# Replacements in a nanobody against an AsnC-family regulator

The starting design is a 126-residue nanobody whose three CDR loops sit on strands and adjoining loops of an AsnC-family transcriptional regulator from *Candidatus* Nitrosotenuis uzonensis (possibly a single domain of it). All structures and outcomes here are computed, not measured.

Target: MIVMQKAYLLLSCEMGTEESVISALKSIDGIKAAIVTYGAYDIVAEIQTNTQREMDDVISFKIRQLKHVRSSVTLHATD

Starting design: QVQLQESGGGLVAAGGSLRLSCAASGNTSNIFATGWYRQAPGKERELVASIFIFGNTNYADSVKGRFTISRDNAKNTVYLAMASLKPEDTAVYYCAAVTVSDVPGGNLGRIKYAYWGQGTQVTVSS

Computed backbone of the complex, before any changes:
């Protein structure tokens, strides 16, 4: 049985755009949750996909298409 | 700054149950992960269970099916319910946490926890 792929995404975005970025995130298949946070990042999101190829597509393509994102950091779940 | 305070340790007979509590105070709204570690005499400290910001949990193989980690966000408290306790579960149990700001990226298994409690002793007698 294939184990689900999971990662956490930490984003910083342009001031005042947090809700717009969250709305765009939630429209992406594989984004299970996203909330505004405090400190070094503005948004934390959970990514879960059936395959690593789908995970790579989300991270390398769909996240990079988001407007107003200044930077992103990904934490991959291994095991 | 996050302060962590464990409670609920003690002496329990084999087969028994205990529930540990980890109360967090200070700047708690951006905790990314909370974990329970244990260290038995003469052994290395090991991660027992962890709970992440969105509620996902992980367990060490040695405790799967017997231990349950949970969180009460209203009380800023993480619990470790321990059932079917064995003498080999005897250890000092530590609560640890890391905030979103302290997460360096990379693999979840390499998260370095930044805040630690003082520990609570669990002793399981035969």
């Amino acid at each position: 049985m294939i184990v689900m792929q999971k990662a956490y995404l930490l984003l910083s975005c342009e001031m005042g755009t947090e809700e717009s970025v969250i709305s765009a995130l939630k429209s992406i298949d594989g984004i299970k949750a996203a909330i505004v946070t405090y400190g070094a990042y503005d948004i934390v999101a959970e990514i879960q996909t059936n395959t690593q190829r789908e995970m790579d597509d989300v991270i390398s393509f769909k996240i990079r298409q988001l407007k107003h994102v200044r930077s992103s950091v990904t934490l991959h779940a291994t095991d | 700054q996050v302060q962590l305070q464990e409670s609920g340790g003690g002496l329990v007979a084999a087969g028994g149950s205990l529930r540990l509590s980890c109360a967090a105070s200070g700047n708690t709204s951006n905790i990314f992960a909370t974990g329970w570690y244990r260290q038995a005499p003469g052994k290395e400290r090991e991660l027992v269970a962890s709970i992440f910001i969105f509620g996902n949990t992980n367990y060490a193989d040695s405790v799967k099916g017997r231990f349950t980690i949970s969180r009460d966000n209203a009380k800023n408290t993480v619990y470790l319910a321990m059932a079917s306790l064995k003498p080999e579960d005897t250890a000092v149990y530590y609560c640890a946490a890391v905030t979103v700001s302290d997460v360096p990226g990379g693999n979840l298994g390499r998260i370095k926890y930044a805040y630690w409690g003082q520990g609570t002793q669990v002793t399981v007698s035969s």

Numbering is sequential along each chain, not by an antibody scheme. The binder's Phe32 (CDR1) and Phe52, Ile53 and Phe54 (CDR2) cover a largely nonpolar target surface around Tyr8, Ile35 and Val44. CDR3 runs from target Ala40 and Tyr41 to the strand carrying Leu75. Each mutant is made from, and compared with, the best design so far, called the incumbent.

## N30D/F52M/G105T

Binder Asn30 hydrogen-bonds to the backbone of target Tyr38, Phe52 packs against target Tyr8, and Gly105 grazes target Val73 to Leu75. This mutant is predicted to be a worse binder than the incumbent. Its placement is uncertain, and no single replacement can be blamed.

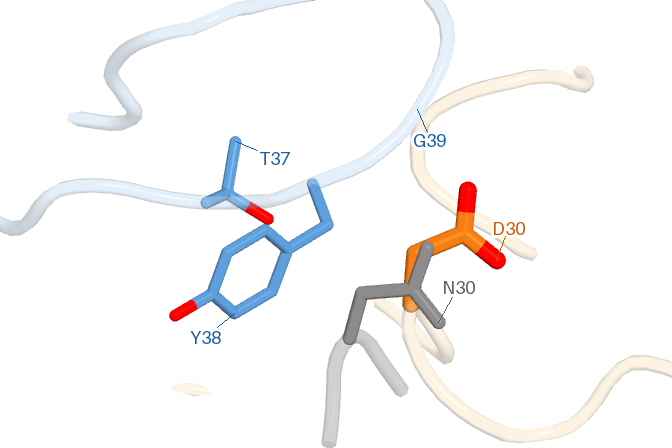
N30D beside target Thr37, Tyr38 and Gly39, with the old side chain gray, the new one orange and target residues blue. In every panel, a dashed line is a polar contact in that particular model; the text counts only contacts that most of the models share.

## F54K

Binder Phe54 nestles among target Tyr8, Ala33, Ile35, Val44, Ala45 and Glu46. With F54K, the predicted hold on the target loosens sharply, and no reliable pose remains. A charged, flexible chain probably suits this mostly nonpolar site poorly, despite the nearby glutamate.

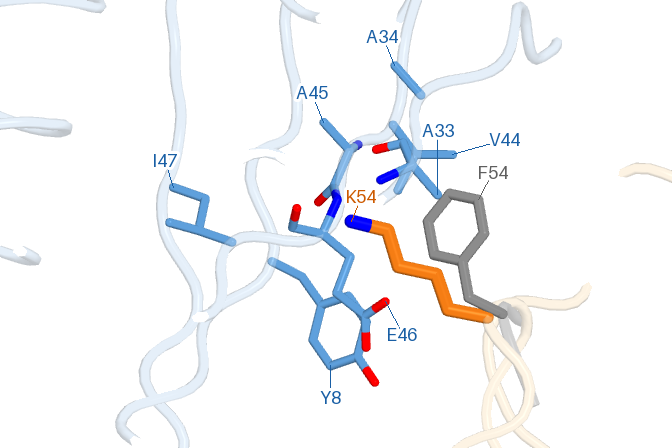
F54K laid onto the earlier pose, near target Tyr8, Ala33, Val44 and Glu46.

## F54Y

This replacement adds a hydroxyl to the same ring, which lies against target Ile35 and Val44. Judged against the incumbent, F54Y confers greatly diminished predicted binding. The complex is too uncertain to inspect, but the site may lack room or a hydrogen-bond partner for the hydroxyl.

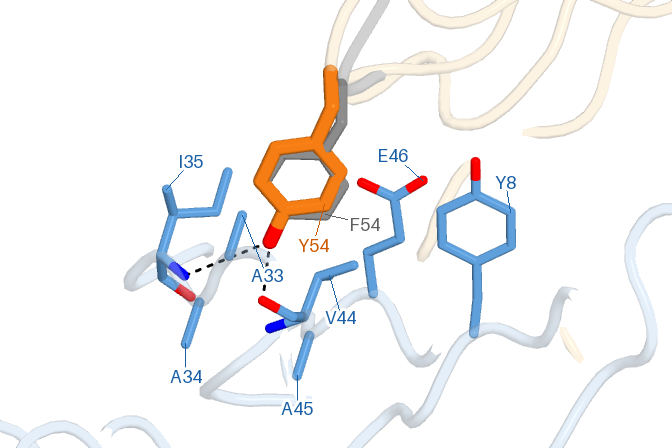
F54Y among target Tyr8, Ala33, Ile35, Val44 and Glu46.

## F32I/F54L/S101D

Binder Phe32 touches target Tyr8, Val44 and Leu75, Phe54 fills the neighboring site, and Ser101 hydrogen-bonds to the backbone of target Ala40. By the model's reckoning, the mutant is a far weaker binder, with no dependable pose. Exchanging two rings for smaller side chains may leave the surface underpacked, though the effects are not separable.

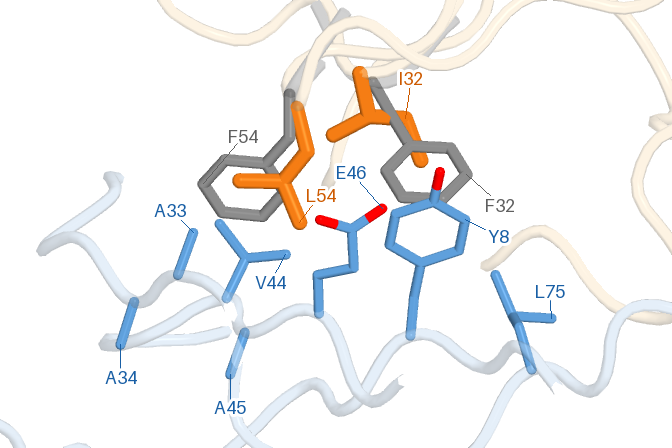
F54L and F32I laid onto the earlier pose, near target Tyr8, Val44 and Leu75.

## V103Y/G105D/G106Y

In CDR3, Val103 contacts target Leu10 and Leu75, Gly105 brushes the target, and Gly106 forms backbone hydrogen bonds with target Thr74 and His76. Once these replacements are introduced, the predicted interaction weakens. The pose is unresolved; added bulk could disturb the loop's fit along the strand.

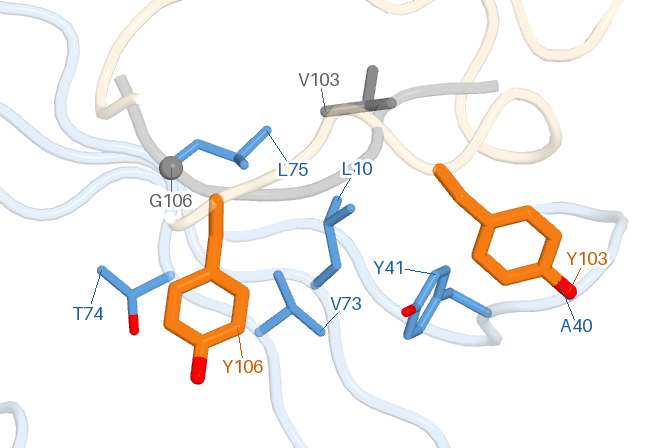
V103Y and G106Y near target Leu10, Tyr41, Thr74 and Leu75.

## N107G/L108H

Binder Asn107 skims target Leu75, His76 and Thr78. Leu108 packs against target Tyr8, Leu75, His76 and Ala77 and pairs with the His76 backbone. N107G/L108H pushes predicted binding neither clearly up nor down, so the incumbent stays.

The pose shifts: Gly107 pairs with the backbone of target Thr74, His108 hydrogen-bonds to His76, and binder Val100 gains target Leu10 and Val44. Binder Gly106 loses its backbone bonds, so gains and losses may roughly cancel.

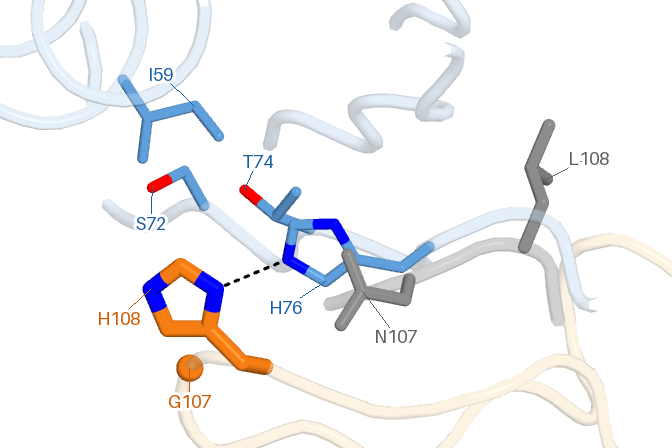
L108H and N107G near target Ser72, Thr74 and His76, with the old binder laid onto the new pose.

## S101M

Binder Ser101 makes its hydrogen bond to the backbone of target Ala40. The S101M mutant is predicted to be a much worse binder than the incumbent and cannot be placed reliably. A long, nonpolar side chain probably fits badly against this target loop.

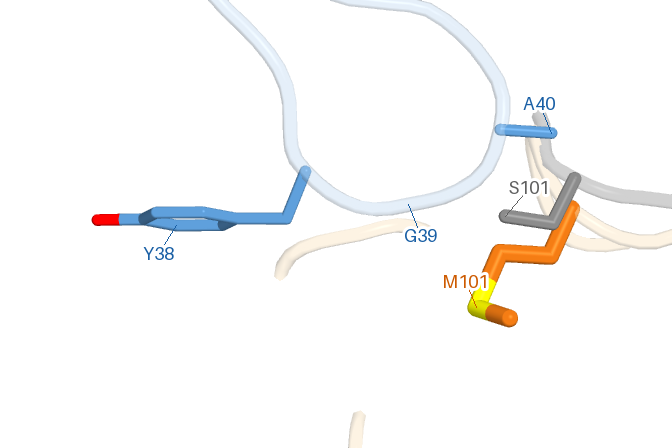
S101M beside target Tyr38, Gly39 and Ala40.

## F52P/F54L

Both binder phenylalanines contact target Tyr8, and Phe54 also reaches Ile35 and Val44. With F52P/F54L, the modelled hold loosens greatly, leaving no convincing pose. Proline may distort CDR2, or leucine may underfill the site.

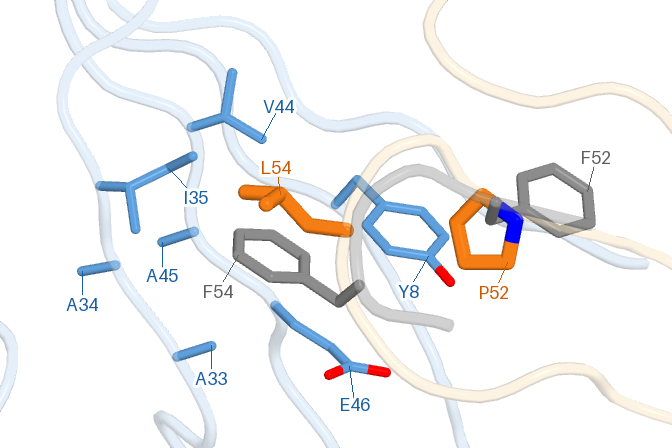
F54L and F52P near target Tyr8, Ile35 and Val44.

## F52L/N107H

Binder Phe52 rests on target Tyr8, while Asn107 lightly touches target Leu75, His76 and Thr78. Judged against the incumbent, F52L/N107H confers improved predicted binding, and both replacements are carried forward.

Leu52 and His107 keep the same partners, while binder Ile53 loses target Val44 and Leu108 loses target Tyr8. The contacts do not explain the gain, but position 52 evidently needs no aromatic ring.

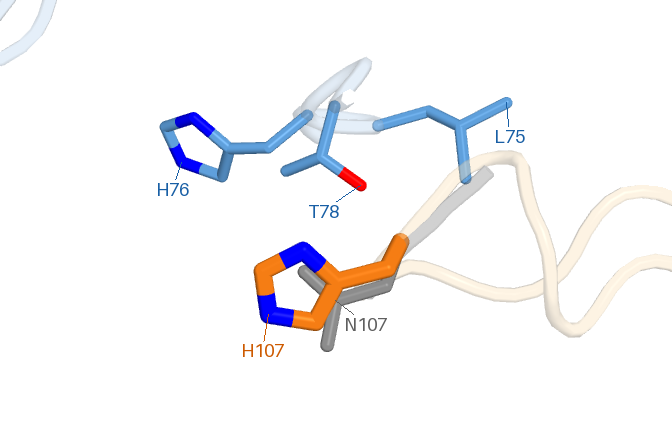
N107H beside target Leu75, His76 and Thr78.

## F32D/L52I

In the new incumbent, Phe32 lies against target Tyr8 and Leu75, and Leu52 against Tyr8. By the model's reckoning, this mutant binds far more weakly, and its position is uncertain. Placing a carboxylate on nonpolar surface is a plausible cause, although L52I may contribute.

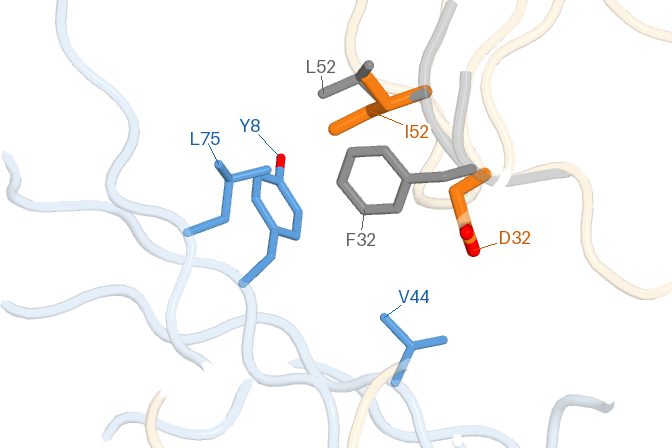
F32D and L52I laid onto the earlier pose, near target Tyr8, Val44 and Leu75.

## F54Y/N56L/V103I

Binder Phe54 occupies its usual site, Asn56 now hydrogen-bonds to target Tyr8, and Val103 contacts target Leu10 and Leu75. Once these replacements are made, the predicted interaction weakens severely, without a trustworthy pose. F54Y alone had a similar effect, so little can be inferred about its companions.

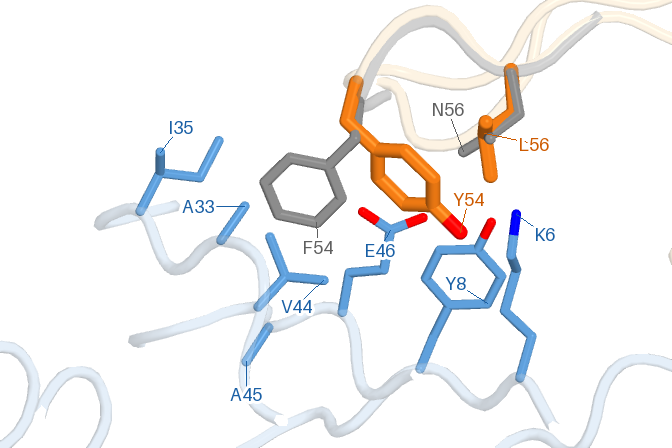
F54Y and N56L laid onto the earlier pose, near target Lys6, Tyr8 and Val44.

## F54H/S101T

Binder Phe54 packs around target Ile35 and Val44, and Ser101 bonds to the target Ala40 backbone. F54H/S101T pushes predicted binding steeply downward, and the complex is poorly defined. Histidine's smaller, polar ring may substitute badly for phenylalanine; threonine's share is unknown.

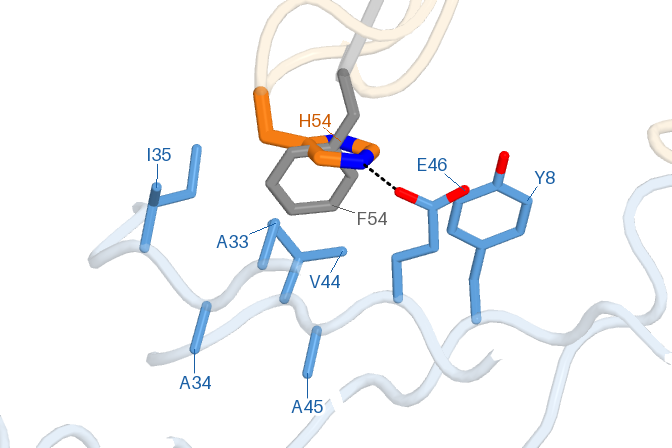
F54H among target Tyr8, Ala33, Ile35 and Val44.

## N30Q/F54K

Binder Asn30 bonds to the target Tyr38 backbone, and Phe54 sits between target Tyr8 and Ile35. The mutant is predicted to bind far worse than the incumbent and has no credible pose. F54K probably suffices to explain this, given its earlier result.

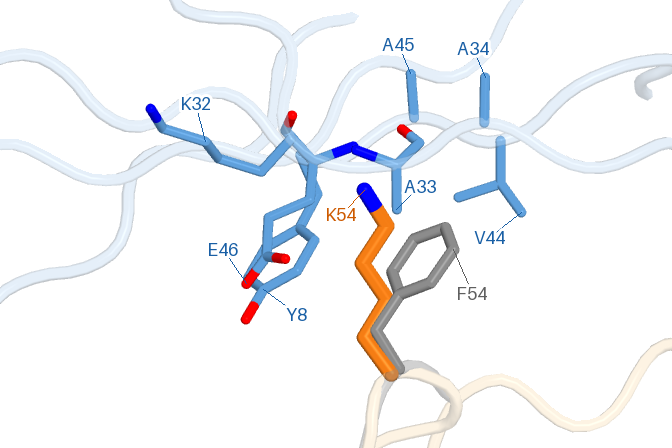
F54K laid onto the earlier pose, near target Tyr8, Ala33, Val44 and Glu46.

## L108V

Binder Leu108 currently packs against target Ala77 and pairs with the His76 backbone. With L108V, the predicted hold tightens, and this mutant becomes the incumbent. Val108 keeps both contacts and adds packing on target Tyr8 and Leu75. Valine is compact and favors extended backbone, which may seat it better beside the strand.

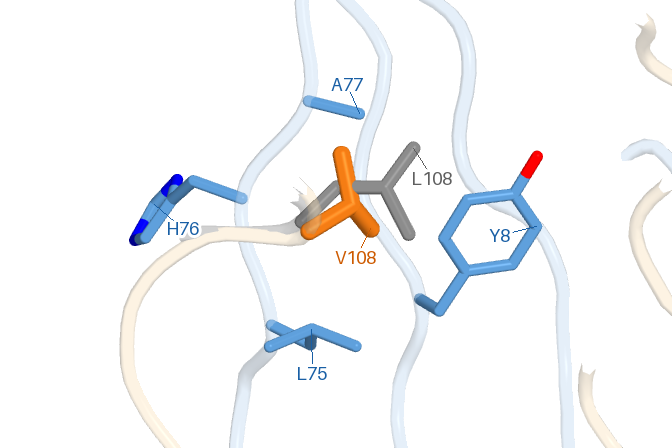
L108V beside target Tyr8, Leu75, His76 and Ala77.

## F32W/L52G/G106N

Binder Phe32 contacts target Tyr8, Val44 and Leu75, Leu52 contacts Tyr8, and Gly106 pairs with the target Thr74 and His76 backbone. This combination confers greatly diminished predicted binding, and no firm pose emerges. Tryptophan may crowd the surface while glycine removes packing, but neither is tested alone.

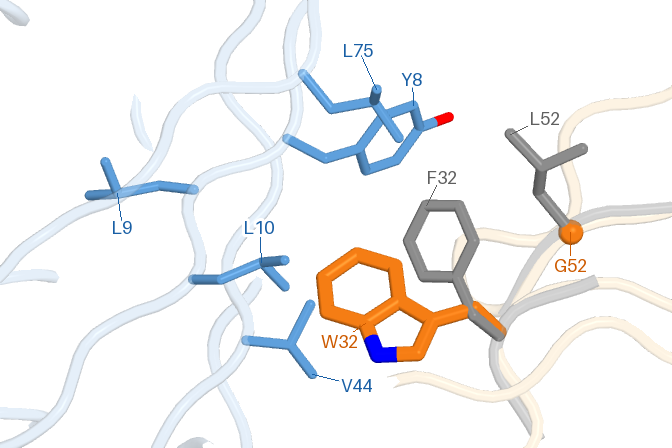
F32W and L52G laid onto the earlier pose, near target Tyr8, Leu10, Val44 and Leu75.

## N56S/S101D/P104R

Binder Asn56 now only grazes target Lys6 and Tyr8, Ser101 bonds to the target Ala40 backbone, and Pro104 brushes target Leu75. By the model's reckoning, the mutant is a stronger binder, and it replaces the incumbent.

Asp101 keeps the hydrogen bond and also packs on Ala40, while Ser56 and Arg104 remain peripheral. Binder Val100 trades target Tyr41 for Leu10, and Phe32 loses target Val44. A short polar group appears to suit position 101, though credit cannot be assigned. The earlier loss with F32I/F54L/S101D therefore more likely reflects the missing rings.

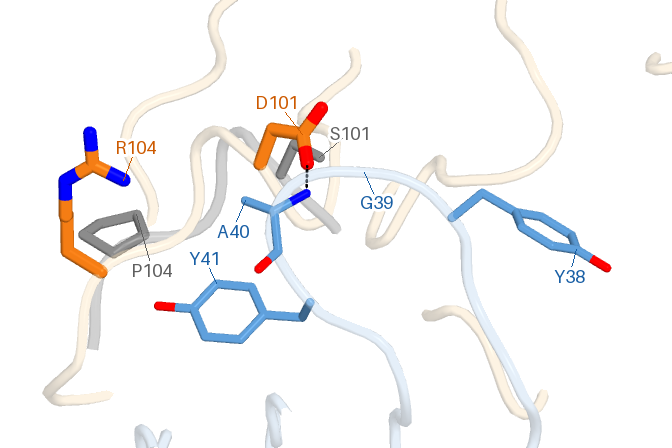
S101D and P104R, with target Tyr38, Gly39, Ala40 and Tyr41.

## I53V

Binder Ile53 packs against target Ile35. Once I53V is introduced, the predicted interaction persists about unaltered, and the incumbent is retained. Val53 only skims Ile35 and Val44, and binder Asp101 loses its packing on target Ala40. In possible compensation, binder Phe32 regains target Val44 and Val100 reaches target Thr37.

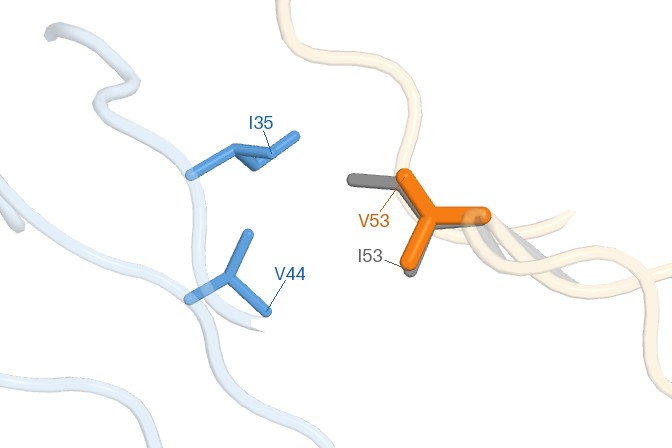
I53V beside target Ile35 and Val44.

## V103I/G106D

Binder Val103 now packs only on target Leu75, and Gly106 pairs with the target Thr74 and His76 backbone. V103I/G106D pushes predicted binding upward, and both replacements are kept.

Ile103 reaches target Leu10 as well as Leu75, Asp106 retains only the His76 bond, and binder Val100 regains target Tyr41. Isoleucine's extra carbon may fill the nonpolar surface better, but its effect is not isolated.

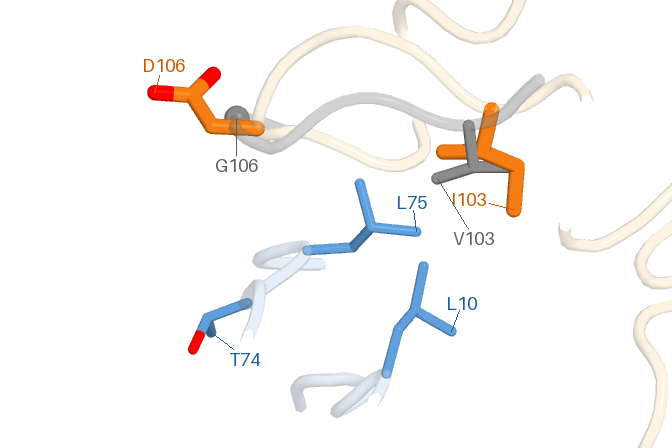
G106D and V103I near target Leu10, Thr74 and Leu75.

## The best design and what the target favors

The best design carries F52L/N56S/S101D/V103I/P104R/G106D/N107H/L108V. It is predicted to bind far better than the start, with moderate confidence in the modelled interface.

Final design: QVQLQESGGGLVAAGGSLRLSCAASGNTSNIFATGWYRQAPGKERELVASILIFGSTNYADSVKGRFTISRDNAKNTVYLAMASLKPEDTAVYYCAAVTVDDIRGDHVGRIKYAYWGQGTQVTVSS

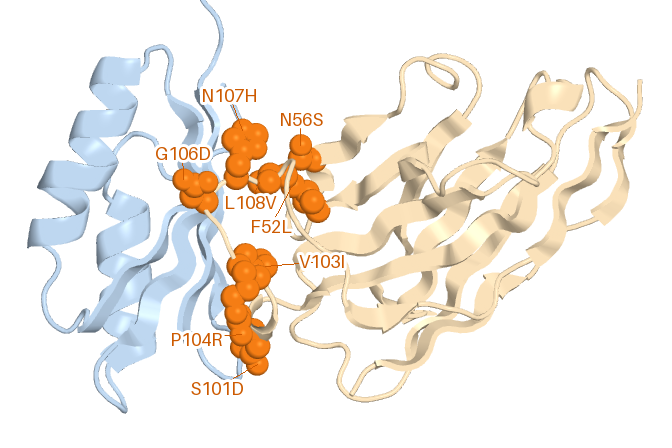
The final complex, with the target pale blue, the binder pale orange and side chains that differ from the start as orange spheres.

The predictions favor nonpolar coverage of target Tyr8, Ile35, Val44 and Leu75. Binder Phe54 looks central, since every mutant replacing it does far worse. Phe32 also seems worth keeping, although it is never changed alone. Leucine serves at binder position 52, and isoleucine or valine at 53.

In CDR3, the predictions favor aliphatic side chains at 100, 103 and 108, facing target Tyr41, Leu10, Leu75 and Ala77, with valine preferred to leucine at 108. Polar contacts secure the edges of the final model: binder Asn30 and Asp101 bond to the target Tyr38 and Ala40 backbone, Asp106 and Val108 pair with the target His76 backbone, and His107 bonds to target Asp79.

The clearest things to avoid, by these predictions, are lysine or tyrosine at 54 and methionine at 101. Charge at 32, proline or glycine at 52, and tyrosine at 103 or 106 are also suspect, but are seen only alongside other replacements.